The target was a carboxymuconolactone decarboxylase family protein: MNNNSLQTFVDEAPEVQKAYAEFIKSLIADKGLDNKTKQLIYIGMKMIADDERAVKMHVLMAKNTGATRDEVKTTVLLGLSVIGMKAVSKYLPLVLESFDEN

The starting nanobody, numbered sequentially along its chain, was: QVQLVESGGGLVQAGGSLRLSCAASGRISIINAMGWFRQAPGKERESVAAILFEFGLTHYADSVKGRFTISRDNSKNTVYLQMNSLKPEDTAVYYCAAGAGWEITEESKYKYWGQGTQVTVSS

Structure prediction before any mutation:
Amino acid sequence: MNNNSLQTFVDEAPEVQKAYAEFIKSLIADKGLDNKTKQLIYIGMKMIADDERAVKMHVLMAKNTGATRDEVKTTVLLGLSVIGMKAVSKYLPLVLESFDEN
Amino acid sequence: QVQLVESGGGLVQAGGSLRLSCAASGRISIINAMGWFRQAPGKERESVAAILFEFGLTHYADSVKGRFTISRDNSKNTVYLQMNSLKPEDTAVYYCAAGAGWEITEESKYKYWGQGTQVTVSS
């Protein structure tokens, strides 16, 4: 996710941004999955979207909510069947390094 | 490591306004949320306002809704708290905090803290 684009969103479409923020609040509050599980899923989704910065941030959030190194590793490995070798050549080292750095 | 420096506190008459600033430096890339907490004498520290950078989501305590506004300067790693229509009950030490998680109202989820700035609202 590009942080500069969010300020443009706020400035140019404040009512839409406000509605978007309320929508996100509802997703965060949804009780179908606990926060740890949501963070692991976001690692997977952001890896598929090829958003390195978002992947690193969600690894940190996953760890902070109690995810183990193995849980984060498996989340990335599931990407093999979706995006092929990029999951292991690019994202596996990126994710494990981010987890170990804290 | 992240360092936070608050500024803008002081003494103001009831009904007045103040603008607090919190500048972040150091390892900014690990911050996804910043917030303001306050602690009045003899009371527990409470969340006042917070912003989640990832989605632009803001939160306000019920006691300050409509009077306080949190905002972010994207170019300067700085968060502001505009405090309007101040009341004596707003008197407290205000702390800036930074963290990574989605739990932006939970004190325990913020790893980095400023030193605090005193706000005093006289009647």
């Amino acid at each position: 996710m590009n942080n500069n684009s969010l300020q443009t969103f706020v400035d140019e479409a404040p009512e839409v941004q406000k509605a978007y923020a309320e929508f996100i609040k509802s997703l965060i509050a949804d009780k179908g999955l606990d926060n740890k599980t949501k963070q692991l899923i976001y690692i997977g989704m952001k890896m598929i979207a090829d958003d390195e910065r978002a992947v690193k941030m969600h690894v940190l959030m996953a760890k902070n909510t109690g995810a183990t190194r193995d849980e984060v590793k498996t989340t990335v490995l599931l990407g093999l069947s979706v995006i092929g070798m990029k999951a292991v050549s690019k994202y596996l080292p990126l994710v494990l390094e981010s987890f170990d750095e804290n | 490591q992240v360092q936070l420096v608050e500024s803008g506190g002081g003494l103001v008459q009831a009904g007045g306004s103040l603008r607090l600033s919190c500048a972040a430096s150091g390892r900014i890339s690990i911050i996804n949320a910043m917030g303001w907490f306050r602690q009045a004498p003899g009371k527990e520290r409470e969340s006042v306002a917070a912003i989640l950078f990832e989605f632009g989501l803001t939160h306000y305590a019920d006691s300050v809704k409509g009077r306080f506004t949190i905002s972010r300067d994207n170019s300067k790693n700085t968060v502001y708290l505009q405090m309007n229509s101040l009341k004596p009950e707003d008197t407290a030490v205000y702390y800036c905090a930074a963290g990574a998680g989605w739990e932006i109202t939970e004190e325990s989820k913020y790893k980095y803290w400023g030193q605090g700035t005193q706000v005093t609202v006289s009647s």

Every structure and outcome here was a computed prediction, and none was measured.

The first trial made two swaps in the binder, N32R and G101R, and scored far below the starting design. N32 had rested against target M57, and G101 had grazed target M61. The variant could not be placed reliably on the target, so its contacts offered no explanation. The starting design remained the parent sequence.

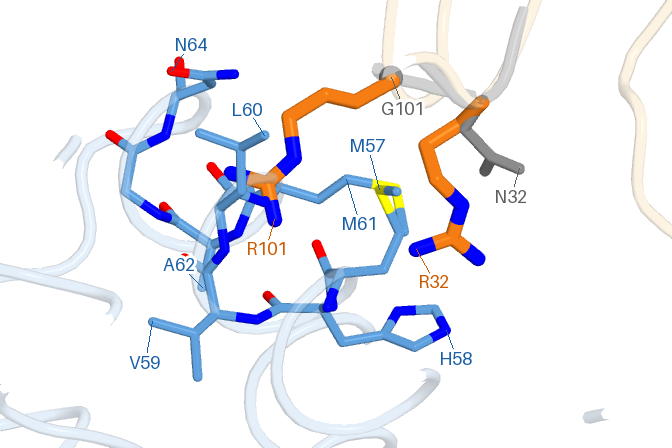
N32R and G101R are laid onto the earlier pose near target M57 to N64, with old side chains gray, new ones orange and target residues blue. Dashes in these pictures mark polar contacts in a single prediction; the description keeps to bonds found in a majority of the models.

W102Q alone also scored far below the parent sequence. This CDR3 tryptophan had nestled among target I28, K38, Q39, Y42, H58 and M61, and with glutamine no dependable complex emerged. A smaller, polar side chain probably could not replace the broad ring.

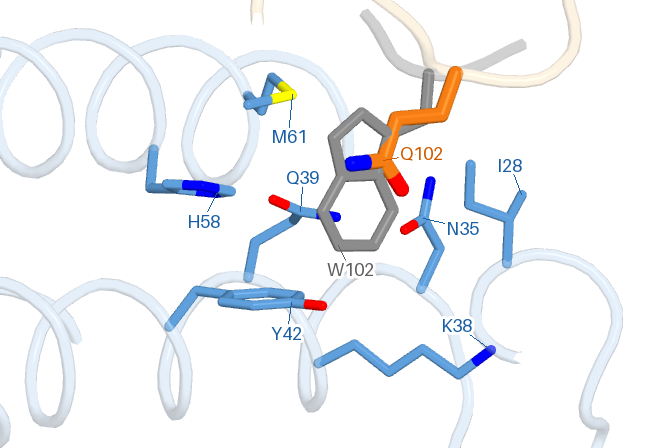
W102Q is shown with target I28, K38, Q39, Y42, H58 and M61.

The third trial combined E54H, G101I and W102H and scored below the parent sequence. Binder H102 still met target I28 and M61 and hydrogen-bonded to Q39, but covered less of the site. Position 54 traded its hydrogen bond with target H58 for contact with M1, while binder I101 made little contact. The lost tryptophan was a likely cause, though not an isolated one.

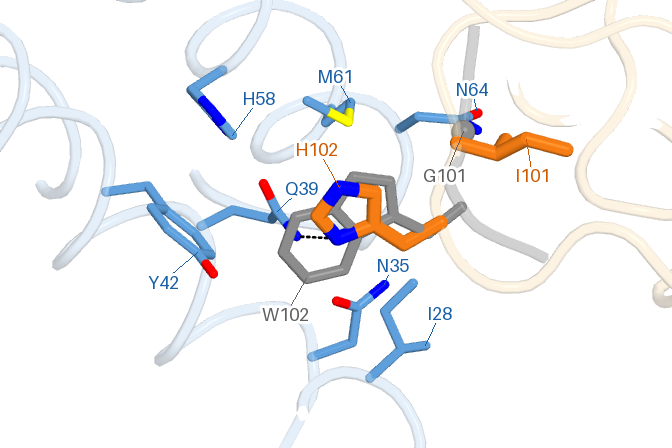
W102H and G101I appear beside target I28, Q39, M61 and N64.

I31L with G56E scored level with the parent sequence. CDR1 position 31 only brushed target M57 either way. In CDR2, E56 kept the backbone hydrogen bond to target Q17, added a bond to N4, and lay against L6 and V10. Extra contacts did not guarantee a better prediction.

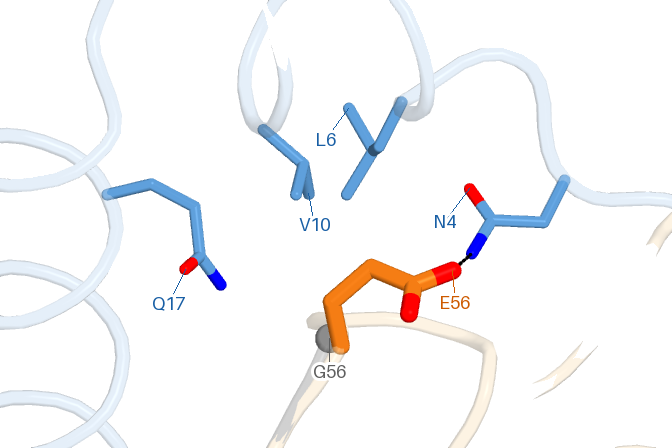
G56E is shown with target N4, L6, V10 and Q17.

Next came S29Y, I30R and G56Y, which together scored above the parent sequence. In CDR1, Y29 hardly reached target M57, but R30 preserved contact with target L60 while adding a salt bridge to E101 and a hydrogen bond to the N102 backbone. Binder Y56 kept its backbone bond to target Q17, covered L6 and V10, and hydrogen-bonded to Q7. No one swap could be credited, and all three were carried forward.

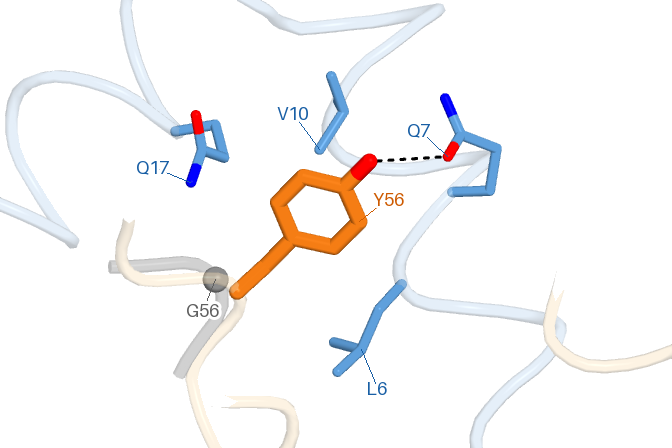
G56Y appears with target L6, Q7, V10 and Q17.

On its own, N32R scored below the new parent sequence. The arginine reached target M61 as well as M57, but binder R30 lost contact with target L60. A long, charged side chain may have suited this nonpolar patch poorly.

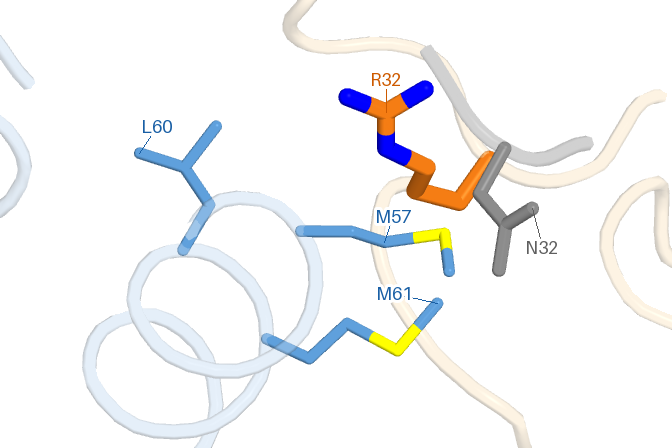
N32R is shown beside target M57, L60 and M61.

Pairing N32F with T58W gave a design that scored far below the parent sequence. F32 spread over target M57, L60 and M61, while CDR2 position 58 went from skimming target K25 to lying against L6, V10 and Q17. The binder shifted, and its E54 lost the bond to target H58, gaining a salt bridge to target R53 but approaching the like-charged D51. The added bulk perhaps did not fit the earlier arrangement.

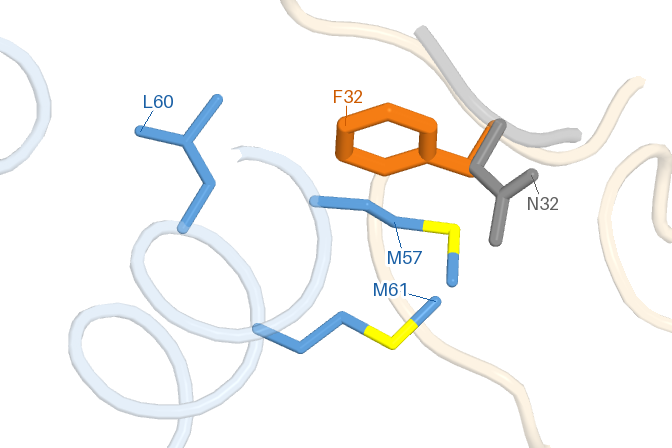
N32F appears with target M57, L60 and M61.

The eighth trial, F55Y with G101S, scored above the parent sequence. Y55 kept an aromatic ring against target Y20 and I24 and gained a backbone hydrogen bond to Q17, while S101 stayed marginal to the interface. Binder A100 gained a backbone bond to target N64, although hydrogen bonds to target H58 and Q7 disappeared. These mixed changes gave no single explanation. Both swaps joined the parent sequence.

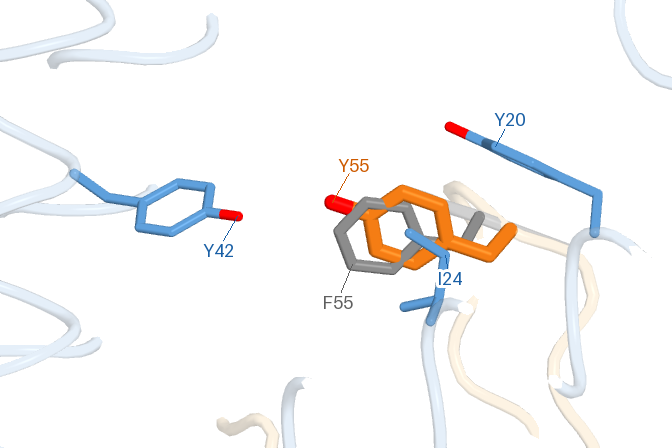
F55Y is shown with target Y20, I24 and Y42.

Y56W scored about the same as the parent sequence. Tryptophan retained the contact with target V10 and the backbone bond to Q17, and also leaned on Q7 and Q17. The larger ring brought no evident benefit, so tyrosine stayed.

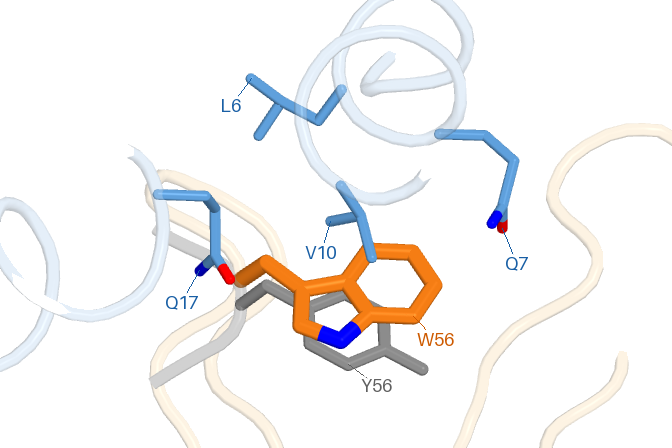
Y56W appears beside target L6, Q7, V10 and Q17.

Together, I31L, Y55W and W102R scored far below the parent sequence. Positions 31 and 55 kept their contacts, but R102 held only target I28 and M61, giving up K38, Q39, Y42 and H58. Binder Y56 also lost its bond to target Q17. Removing the CDR3 tryptophan was again the likeliest cause.

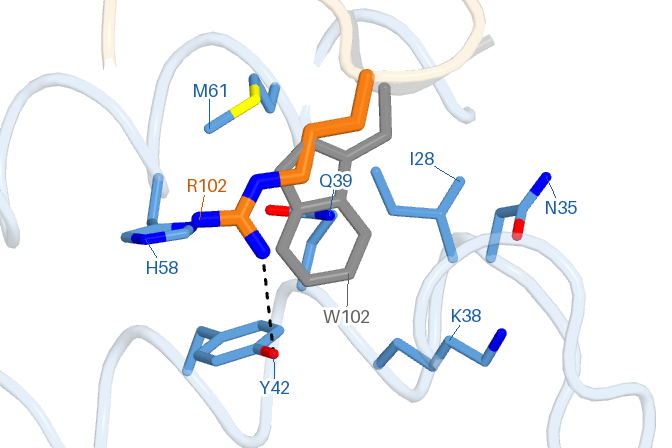
W102R is shown among target I28, K38, Q39, Y42, H58 and M61.

A trial of R30V, N32L and S101Y scored below the parent sequence. L32 touched target M57, L60 and M61, and binder Y101 engaged target N64 and T65. However, target E101 lost its salt bridges to binder positions 27 and 30, and W102 lost contact with target H58. Those losses may have outweighed the gains.

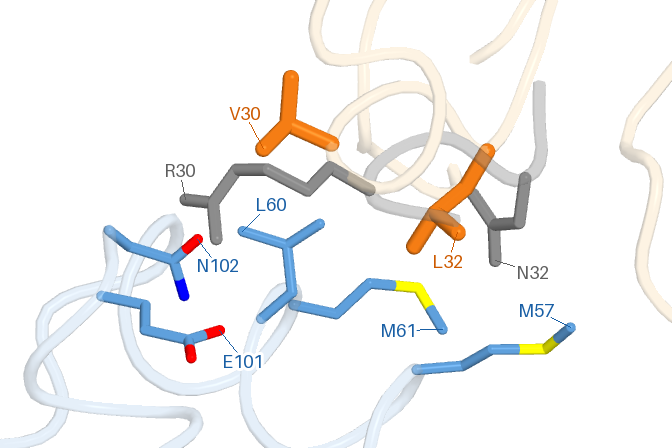
R30V and N32L appear with target M57, L60, M61, E101 and N102.

With F53L and E54L in CDR2, the design scored far below the parent sequence. Position 53 still only grazed target L6, while the previously peripheral position 54 settled against target A54 and M57. Binder Y55 lost its backbone bond to target Q17 and engaged H58, and binder R27 lost its salt bridge. The new hydrophobic contact may have drawn the loop out of place.

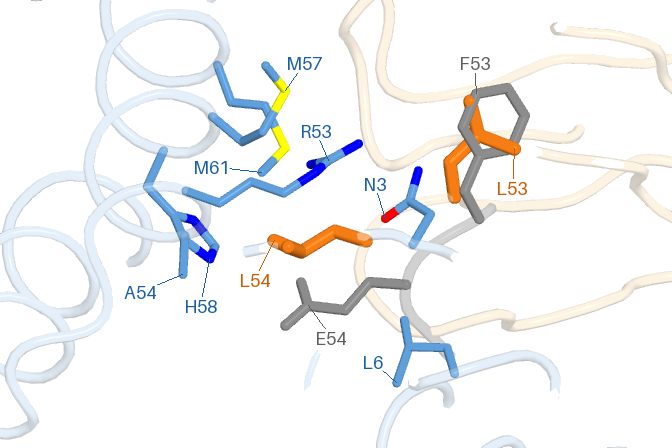
E54L and F53L are shown with target L6, R53, A54, M57 and H58.

The combination of F53W, L57E and W102H scored far below the parent sequence. Binder L57 had lain against target I24 and K25, so this trial put a charge at a packing position while also shrinking the ring at 102. No trustworthy placement emerged, leaving the individual effects unresolved.

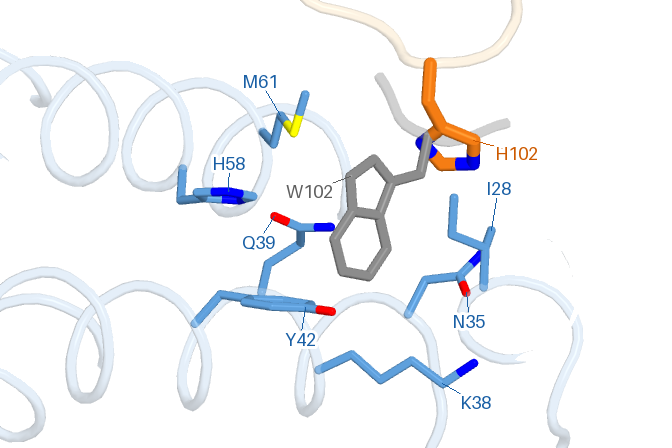
W102H appears among target I28, K38, Q39, Y42, H58 and M61.

R30S scored on a par with the parent sequence. Serine gave up the packing against target L60 and the salt bridge to E101, and binder Y29 also let go of E101. Those contacts were apparently dispensable here, although R30 was retained.

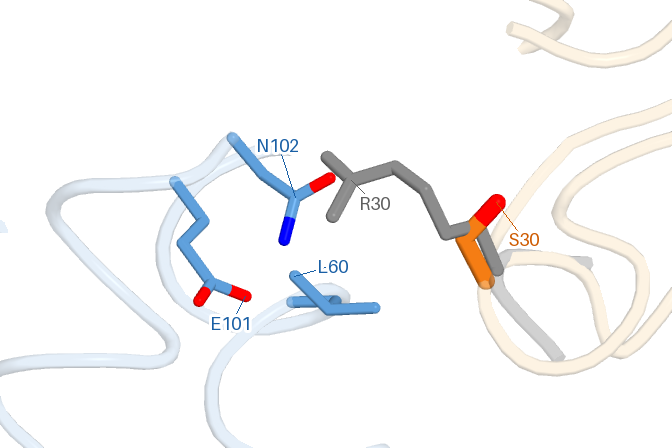
R30S is shown near target L60, E101 and N102.

The CDR3 swap K109R scored above the parent sequence. Lysine had scarcely reached target N64 and T65, whereas arginine rested on T65 and formed hydrogen bonds with N64 involving each residue's backbone. Binder A100 regained target L60, though Y56 lost its bond to target Q17. Since the charge was unchanged, arginine's reach and hydrogen-bonding geometry probably mattered. The swap was kept.

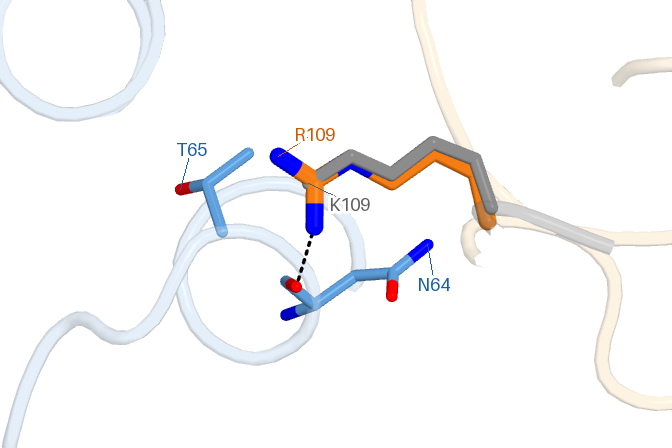
K109R appears beside target N64 and T65.

F53M scored even with the parent sequence and was not adopted. Both side chains merely brushed target L6, suggesting that this position contributed little directly.

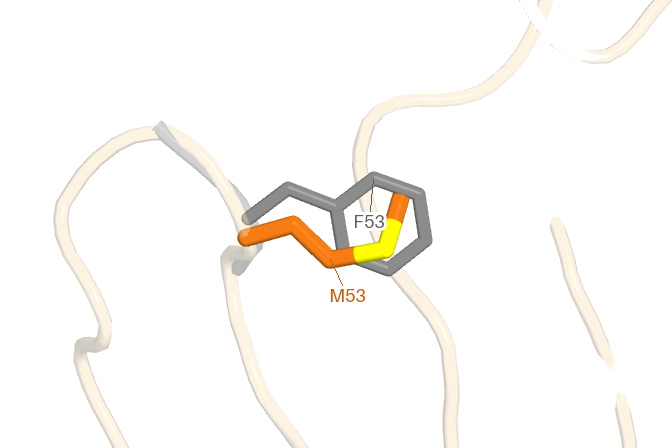
F53M is shown with no target residue close enough to draw.

The best design overall carried S29Y, I30R, F55Y, G56Y, G101S and K109R, and scored far above the start, with a confidently modelled interface.

Its sequence was: QVQLVESGGGLVQAGGSLRLSCAASGRIYRINAMGWFRQAPGKERESVAAILFEYYLTHYADSVKGRFTISRDNSKNTVYLQMNSLKPEDTAVYYCAAGASWEITEESRYKYWGQGTQVTVSS

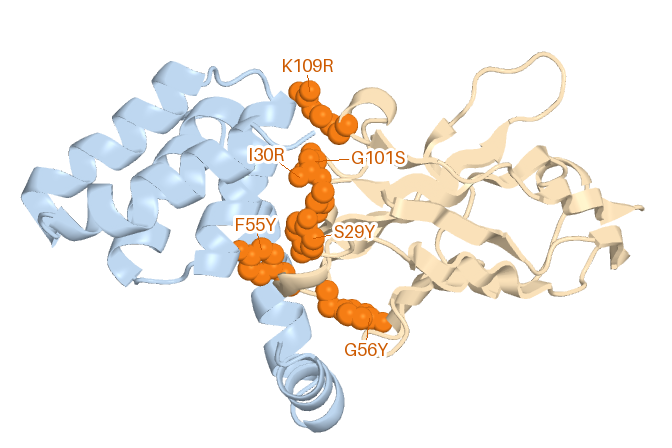
The whole final complex shows the target in pale blue, the binder in pale orange and the changed side chains as orange spheres.

Above all, the predictions favored tryptophan at binder position 102, set among target I28, Y42, H58, M61 and their neighbors. Every design that replaced it scored below its parent sequence. They also favored arginine at 109, beside target N64 and T65, the only swap that helped on its own.

In CDR2, the favored arrangement had tyrosine at 55 against target Y20 and I24, an aromatic ring at 56 over target V10, and leucine at 57 against target I24 and K25, although none was shown to help in isolation. In CDR1, arginines at 27 and 30 paired with target E101, but serine served about as well at 30.

The predictions argued against enlarging binder N32 and, less certainly because other swaps came along, against leucine at 54, glutamate at 57, tryptophan at 58 and bulky residues at 101. They favored keeping 32 and 101 small, with the tryptophan at 102 left undisturbed.